# A nanobody against the ribonuclease P protein component of a Chloroflexota bacterium

The most distinctive feature of this site is an arginine on a helix, with a long, positively charged side chain standing among small neighbors. The target is the ribonuclease P protein component from Chloroflexota, whose family helps an RNA enzyme trim the ends of precursor tRNAs. The binder is a nanobody, which meets its target through three loops, CDR1, CDR2 and CDR3. Every structure and every binding effect described here was computed, and none was measured.

Target sequence: MRRAQRLRHRQEFAAVYRRGRPYRSDLLALRALRTGHEPSRFGFAVRQALGNAVVRNRVKRRLREAVRSLPVAAGWDLVLNARAGAVEAEYHQLRAEVSKLMARAGVLEDGKGTAG

Starting nanobody: QVQLQESGGGLVQAGGSLRLSCAASERTDSLFFMGWFRQGPGKEREFAAAILWDVDYTYYADSVKGRFTISRDNDKNTVYLQMNSLKPDDTAVYYCAASSGHGVREVRGREAYDYWGQGTQVTVSS

Modelled complex:
């Protein structure tokens, strides 16, 4: 994931937490804020209570990989929070929940309303 | 390593229907989306339809919207292309394709797809 596609500063995360719309699943929570900025930017959060730095960084890497392969539209600031179950989840479970949260939030490239 | 096997091609009269199938050789845990491309006589391979594997998001080329429907059966590792109201211009070799999602987000572009089937011929007679 390119550096320009990352939320890096506390103020950027705080804006998403304050103004972003929340979405939840069993393993993850998503906050989605429409910004108009290009490219869309991503933040990943894993609380210290969920594990040491090695464990937390592993979860973050797996979430980044899942997001990297999705057709996310431009113009969003997005934060994914890991819930407790995410530490022990299989990668395909995390990926499926990322996909479903992004779809519910309407942040994937427009395929909606297409007659099948 | 994923291998794709298309089936269901053939000869059909204009206005008719065909259903294409594409079976993946392995579990699709590594796949993010699958799709169909087609190549008519003397033309470049073009996007027809795609579906995300984990959600029911579908994408269609304008030339097939309303006539073609892509669907999936995750238990069988299979995607389908239902083609209705077929026209002679739909005559092409249809290729199944799959993506593991490495770095390319445009589902309509050939560059997004890592695995390709051998193709199945669809011929629509007038």
């Amino acid at each position: 994931m390119r550096r320009a596609q990352r939320l890096r500063h506390r103020q950027e995360f705080a804006a998403v937490y304050r103004r972003g719309r929340p979405y939840r699943s069993d393993l993850l929570a998503l906050r989605a804020l429409r910004t108009g900025h290009e490219p869309s930017r991503f933040g990943f959060a894993v609380r210290q209570a969920l594990g040491n730095a090695v464990v937390r960084n592993r979860v973050k890497r797996r979430l980044r990989e899942a997001v990297r392969s999705l057709p996310v539209a431009a113009g969003w600031d997005l934060v994914l929070n890991a819930r407790a179950g995410a530490v022990e989840a299989e990668y395909h479970q995390l990926r499926a929940e990322v996909s479903k949260l992004m779809a519910r939030a309407g942040v994937l490239e427009d395929g909606k309303g297409t007659a099948g | 390593q994923v291998q794709l096997q298309e089936s269901g091609g053939g000869l059909v009269q204009a206005g008719g229907s065909l259903r294409l199938s594409c079976a993946a050789s392995e579990r699709t845990d590594s796949l993010f989306f699958m799709g169909w491309f087609r190549q008519g006589p003397g033309k470049e391979r073009e996007f027809a339809a795609a579906i995300l594997w984990d959600v029911d998001y579908t994408y269609y080329a304008d030339s097939v919207k309303g006539r073609f429907t892509i669907s999936r059966d995750n238990d069988k590792n299979t995607v389908y292309l239902q083609m209705n109201s077929l026209k002679p211009d739909d005559t092409a070799v249809y290729y199944c394709a799959a993506s593991s999602g490495h770095g390319v987000r445009e589902v309509r572009g050939r560059e997004a797809y890592d695995y390709w089937g051998q193709g199945t011929q669809v011929t629509v007679s007038s």

Residues are numbered sequentially along each chain, not by an antibody scheme. The arginine is the target's R95. Its helix also presents H92, A96, S99, K100 and A103. Beside it lie R68 and S69, at the end of another helix, and the loop residues L70, P71 and V72. A third patch, L108 to G111, borders the far side. The surface is therefore mostly basic, with small and greasy spots between the charges.

## CDR1 beside R95

Trial 1 was S30K/L31I, two neighboring replacements in CDR1 of the starting nanobody. The model had not settled on a placement for that design, so what S30 and L31 touched could not be read. Predicted binding was improved by a large margin, and the double variant became the parent. In its model, K30 made light contact with the target's R95, and the backbone of I31 hydrogen-bonded to the same residue. Lysine and arginine carry like charges, so attraction between side chains does not explain the gain, and the trial did not separate the two replacements.

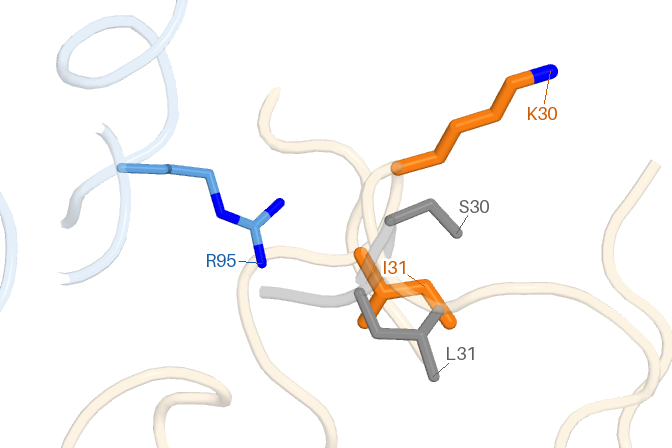
Close-up of S30K/L31I near the target's R95, with the old side chains in gray, the new ones in orange and the target in blue. In every panel, a dashed line is a polar contact in that particular model; a bond that most other predictions lack is treated as absent in the text.

Trial 2 was F32W/D54N. In the parent, F32 of CDR1 lay against the target's A66, S69 and R95, while D54 of CDR2 formed a salt bridge with R95 and rested on A96. The variant ranked far worse by prediction, and the parent stayed. No reliable placement emerged, so the new contacts are unknown. Asparagine has no charge with which to keep the salt bridge, a likely part of the loss, though the larger tryptophan may have contributed.

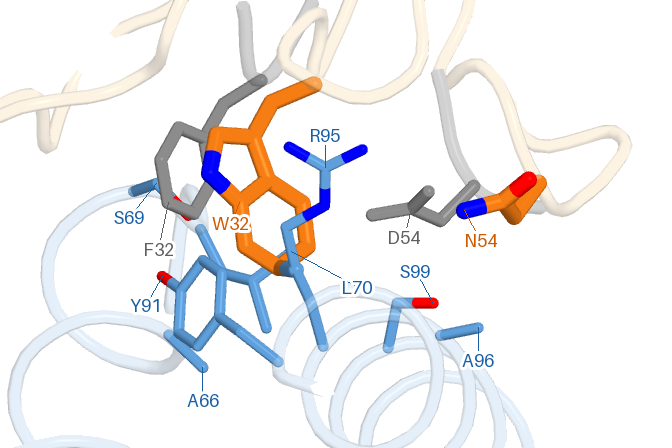
Close-up of F32W/D54N, with the target's A66, S69, L70, Y91, R95, A96 and S99.

## CDR3 and CDR2 across the neighboring loops

Trial 3 was G103N, a single replacement in CDR3. G103 had made no lasting contact with the target. Predicted binding was reduced greatly, so the parent was kept. The model again lost a dependable placement, and with so little contact beforehand, the interface does not show why.

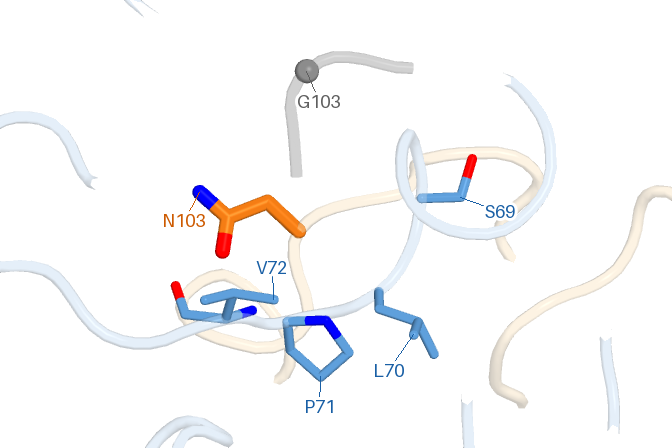
Close-up of G103N, the variant laid onto the earlier design's pose, with the target's S69, L70, P71 and V72.

Trial 4 was Y57F/V107H. Y57, in CDR2, had rested on the target's L108 and G113, and V107, in CDR3, on P71. The pair ranked worse in the predictions and was not carried forward. The whole binder shifted. F57 now lay against A103, L108 and D110, while H107 only grazed P71. The backbone of K30 gained a hydrogen bond to R95, F33 reached P71, and L52 moved from P71 to L70. Histidine is more polar than valine and may suit the proline less well, but the share of each replacement is unknown.

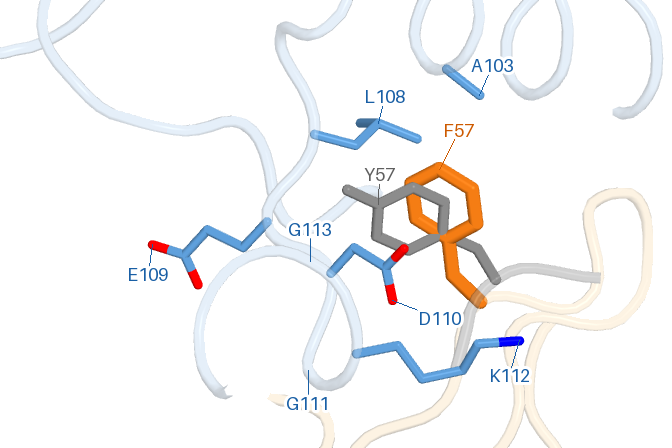
Close-up of Y57F, with the target's A103, L108, E109, D110, G111, K112 and G113.

Trial 5 was K30T/D54N. In the parent, K30 touched R95 lightly, and D54 held its salt bridge with R95 and its contact with A96. Predicted binding fell sharply, and the parent was unchanged. The variant had no trustworthy placement. Loss of the negative charge at position 54 would again be expected to hurt beside an arginine, but K30T was present too.

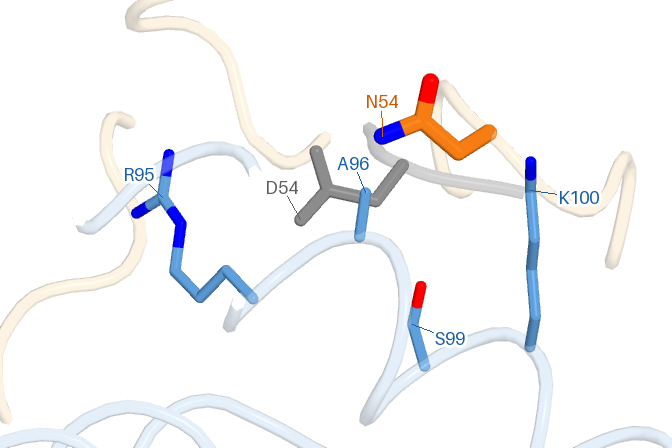
Close-up of D54N, with the target's R95, A96, S99 and K100.

Trial 6 was S100L, in CDR3. S100 had brushed the target's R68. The replacement ranked worse by prediction, and the parent remained. The binder moved, and L100 made only slight contact with Y91 and R95. Elsewhere, the backbone of K30 hydrogen-bonded to R95, Y59 came to rest on P71, and R105 and R68 paired backbone to backbone. These gains do not explain the poorer rank.

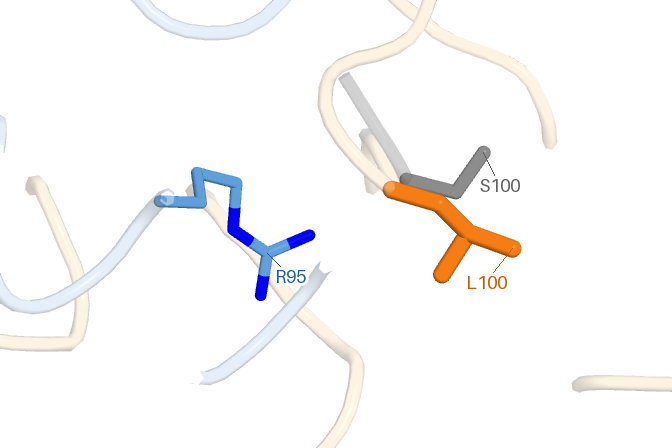
Close-up of S100L, the old binder laid onto the new pose, with the target's R95.

Trial 7 was R105K, also in CDR3. R105 had sat close to the target's R2, a residue of like charge. Predicted binding was about unchanged, and the parent was retained. The side chain of K105 hydrogen-bonded to the backbone of R68 and lay against that residue, while Y59 gained contact with E109. Lysine keeps the positive charge and much of the length of arginine, which probably explains why so little changed.

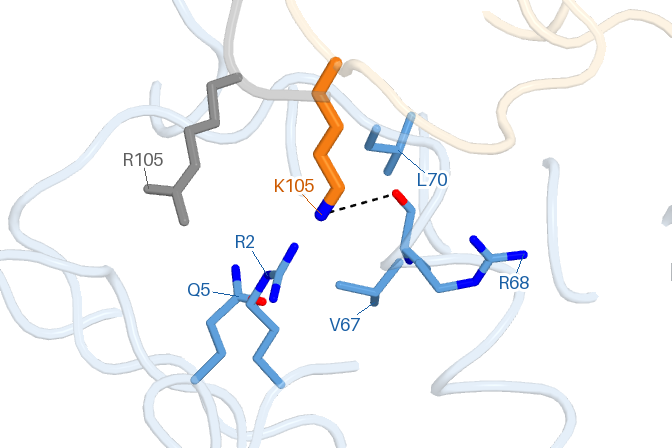
Close-up of R105K, with the target's R2, Q5, V67, R68 and L70.

## CDR1 revisited

Trial 8 was F32L/D56Q. F32 had lain against the target's A66, S69 and R95, and D56, in CDR2, had lightly touched G113, T114 and A115. The pair ranked far worse in the predictions, leaving the parent in place. L32 still covered S69 and R95 and added L70, but Q56 kept no lasting contact. L52 traded P71 for L70, and the side chain of Y57 hydrogen-bonded to the backbone of A103. Leucine lacks the aromatic ring of phenylalanine, which may matter beside a charged arginine, though D56Q could also have played a part.

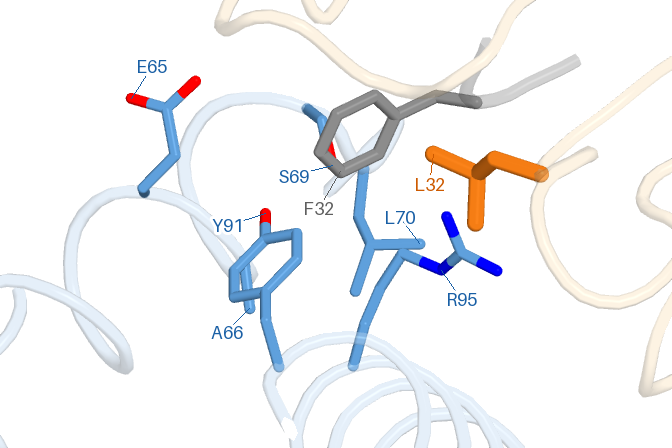
Close-up of F32L, with the target's E65, A66, S69, L70, Y91 and R95.

Trial 9 was I31L, which restored the starting residue while K30 stayed. The backbone of I31 had hydrogen-bonded to the target's R95. Predicted binding was reduced, and I31 was kept. The backbone of L31 made the same bond, and R105 gained contact with P71. The listed contacts therefore do not explain the drop. The trial does show that, next to K30, the model preferred isoleucine to its close relative leucine.

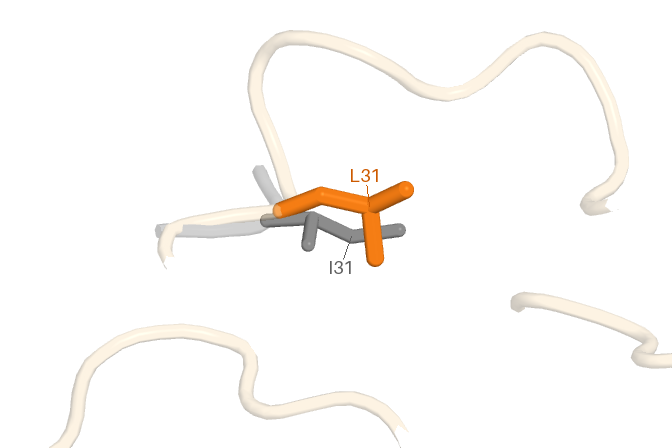
Close-up of I31L, where no target residue is close enough to be drawn.

## CDR3 over R68 and S69

Trial 10 was S100L/G103N, combining two replacements already seen singly. In the parent, S100 brushed the target's R68 and G103 made no lasting contact. The pair was improved by a large margin in predicted binding and became the new parent. The backbone of L100 now hydrogen-bonded to R95. The side chain of N103 hydrogen-bonded to the backbone of R68 and lay against S69. D29 hydrogen-bonded to H92 and rested on it, joined there by K30, while D29 and I31 lost their backbone bonds to R95 and L52 left P71. Asparagine offers a polar side chain that glycine lacks, which may account for the new bond. Since each replacement alone had ranked below the same parent, the gain belongs to the combination.

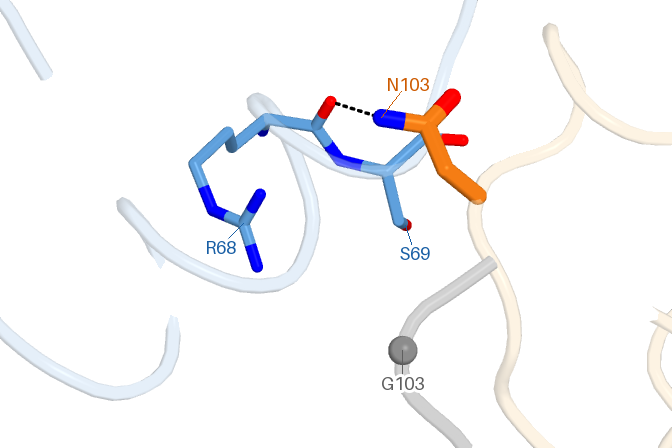
Close-up of G103N, the old binder laid onto the new pose, with the target's R68 and S69.

Trial 11 was T58E/G101W, made in this new parent. T58 of CDR2 lightly touched the target's G111 and K112, and G101 of CDR3 lightly touched R95. The variant ranked far worse by prediction and was set aside. No placement could be trusted. The great bulk of tryptophan in place of glycine is a plausible cause, but T58E was not tested apart from it.

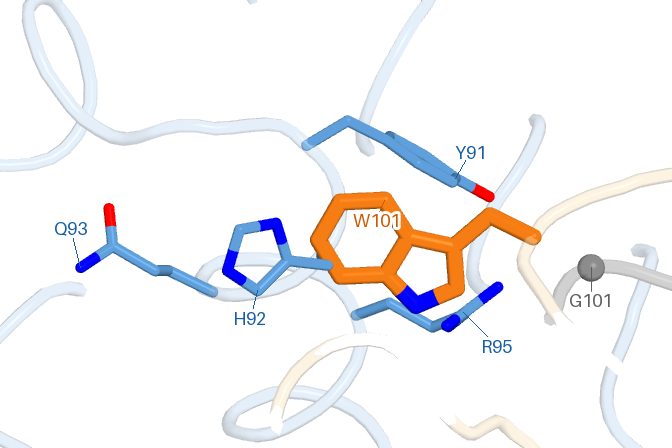
Close-up of G101W, the variant laid onto the earlier design's pose, with the target's Y91, H92, Q93 and R95.

Trial 12 was R105V. In this parent, the side chain of R105 hydrogen-bonded to the backbone of the target's R68 and L70 and rested on P71. Predicted binding was reduced drastically, and R105 stayed. The model gave no reliable placement. Valine is short and nonpolar, so it could not have made those hydrogen bonds, and here no second replacement clouds the reading.

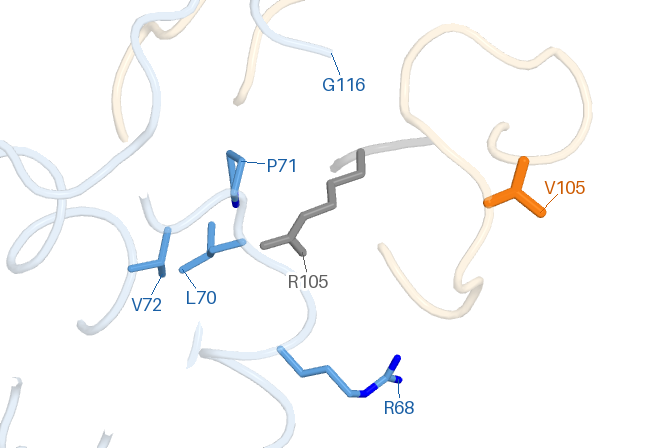
Close-up of R105V, the variant laid onto the earlier design's pose, with the target's R68, L70, P71, V72 and G116.

Trial 13 was Y57L/R105T. Y57 had lain against the target's A103 and L108, and R105 had made the contacts just described. The pair ranked far worse in the predictions, so the parent held. Once more the placement was unreliable. Threonine is polar but short and uncharged, and losing the reach of arginine probably cost something. What Y57L did cannot be told.

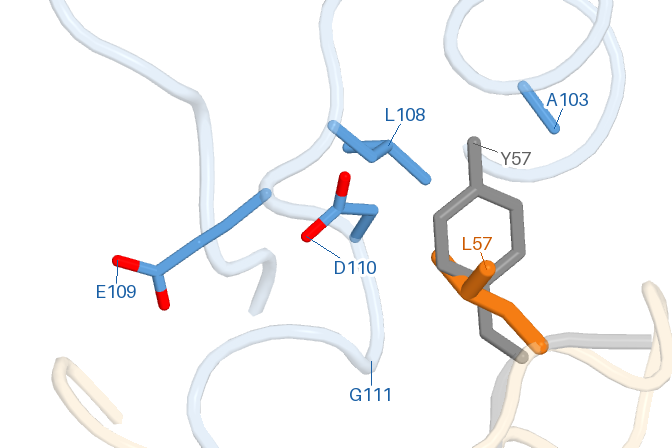
Close-up of Y57L, with the target's A103, L108, E109, D110 and G111.

## All three loops around the helix

Trial 14 was F32L/D54I. F32 had covered the target's S69, L70 and R95, and D54 had rested on A96 and K100. Predicted binding was again much reduced, and neither replacement was carried forward. L32 and I54 touched the same residues as before, but the binder shifted. D29 lost its hydrogen bond to H92, and N103 lost its contacts with R68 and S69. F33 gained P71, and the side chain of Y59 hydrogen-bonded to the backbone of E109. Isoleucine removes a negative charge from a basic neighborhood, a likely handicap, but the effect of F32L is mixed in.

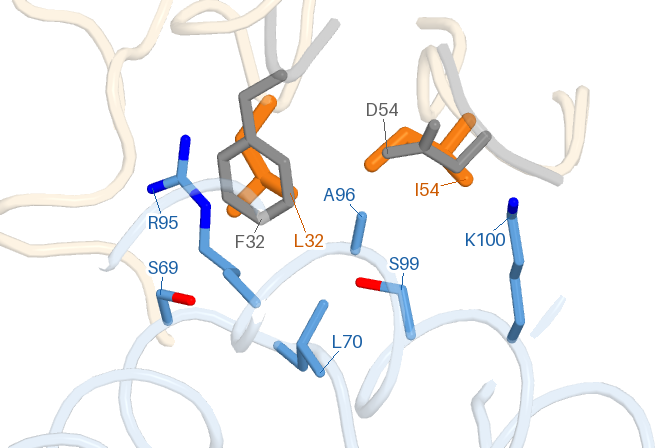
Close-up of F32L/D54I, with the target's S69, L70, R95, A96, S99 and K100.

Trial 15 was G101P/V107F. G101 had lightly touched the target's R95, and V107 had no lasting contact. The variant ranked far worse by prediction, and the parent survived. P101 lay against Y91 and R95, and F107 against P71. With the binder shifted, F33 and Y59 also reached P71 and L52 reached L70. In exchange, D29 lost H92 and the backbone of K30 lost its bond to R95. The added greasy contact evidently did not make up for what went missing, perhaps including those polar contacts.

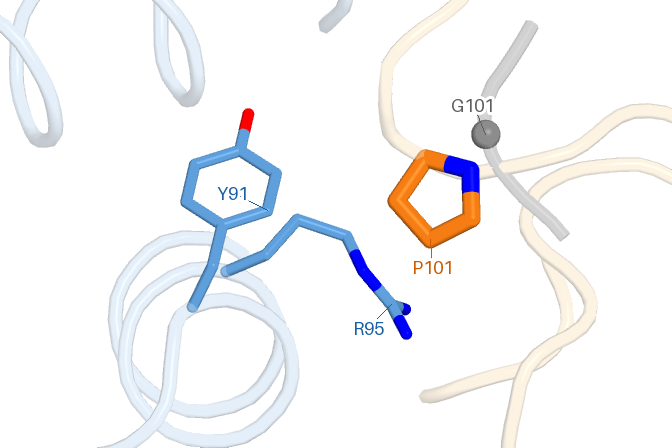
Close-up of G101P, with the target's Y91 and R95.

Trial 16 was F32I/Y59R. F32 had covered the target's S69, L70 and R95, and Y59, in CDR2, had rested on G111 and A115. The pair ranked far worse in the predictions and was dropped. I32 kept S69 and R95 but not L70, while R59 formed a salt bridge with E109 and lay against G116. The binder moved, D54 regained a salt bridge with R95, Y57 reached P71, and H102 reached S69. D29 and K30 both lost H92. Isoleucine, like leucine, lacks an aromatic ring, which may have hurt, but Y59R changed as well.

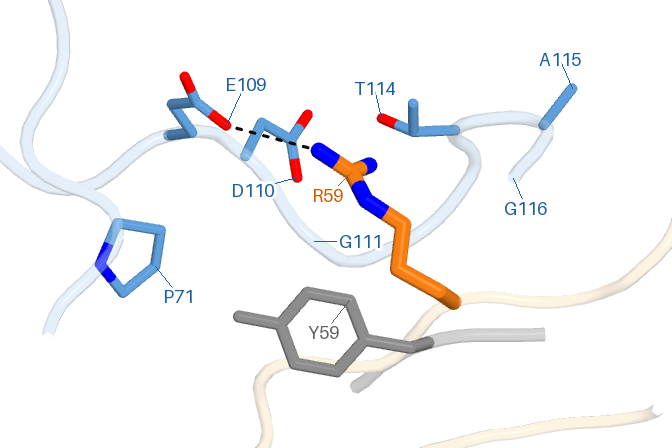
Close-up of Y59R, with the target's P71, E109, D110, G111, T114, A115 and G116.

Trial 17 was Y57V. Y57 had lain against the target's A103 and L108. Predicted binding was improved, and the variant became the parent. V57 made only light contact with L108, E109 and G111, while V55 gained contact with S99 and R105 lost P71. The smaller side chain may have let its neighbor V55 settle closer to the helix, but the contacts alone do not prove it.

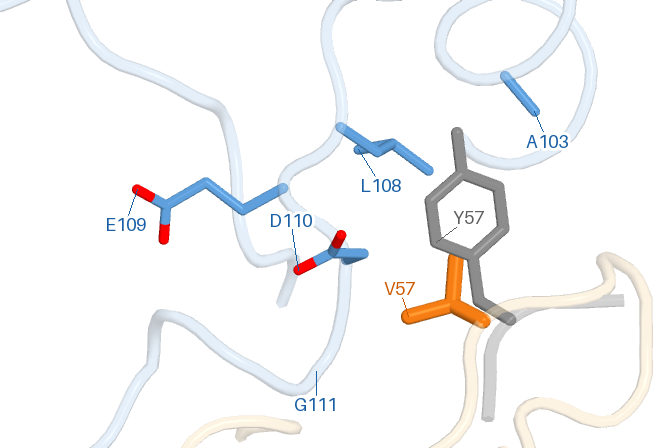
Close-up of Y57V, with the target's A103, L108, E109, D110 and G111.

The overall best design was this one, carrying S30K/L31I/Y57V/S100L/G103N. It ranked far better than the starting nanobody in the predictions, with a confidently modelled interface.

Final nanobody: QVQLQESGGGLVQAGGSLRLSCAASERTDKIFFMGWFRQGPGKEREFAAAILWDVDVTYYADSVKGRFTISRDNDKNTVYLQMNSLKPDDTAVYYCAASLGHNVREVRGREAYDYWGQGTQVTVSS

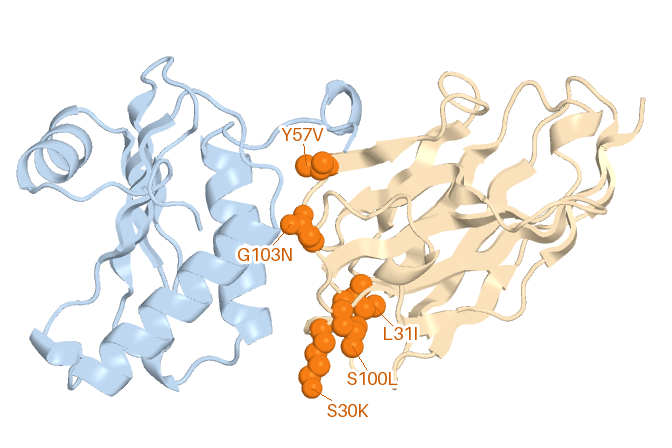
The whole final complex, with the target in pale blue, the binder in pale orange and the side chains that differ from the start as orange spheres.

## What this target wants from a binder

Around R95 and K100, the predictions favor an acid at binder position 54. Asparagine and isoleucine there both ranked far worse, though always alongside another replacement. They also favor phenylalanine at 32, over S69, L70 and R95. Tryptophan, leucine and isoleucine all came with large losses, again only in pairs. D29 and K30 reach H92 in the final model, and isoleucine is preferred to leucine at 31.

Over R68 to P71, the clearest need is a long, positively charged side chain at 105. Lysine was about as good as arginine in an earlier parent, whereas valine alone was far worse. N103 bonds to the backbone of R68, but it helped only together with L100, so these two are best treated as a unit. V104 completes this patch, pairing with the backbone of S69 and resting on P71.

Along A103 to G111, a small valine at 57 was favored over tyrosine, with V55 against S99, K100 and A103, and Y59 on G111. The predictions advise against trading away the acid at 54 or the long basic chain at 105, and they give reason for caution about bulk or proline at G101. A new salt bridge or more greasy contact was no guarantee of a better rank when other contacts were lost.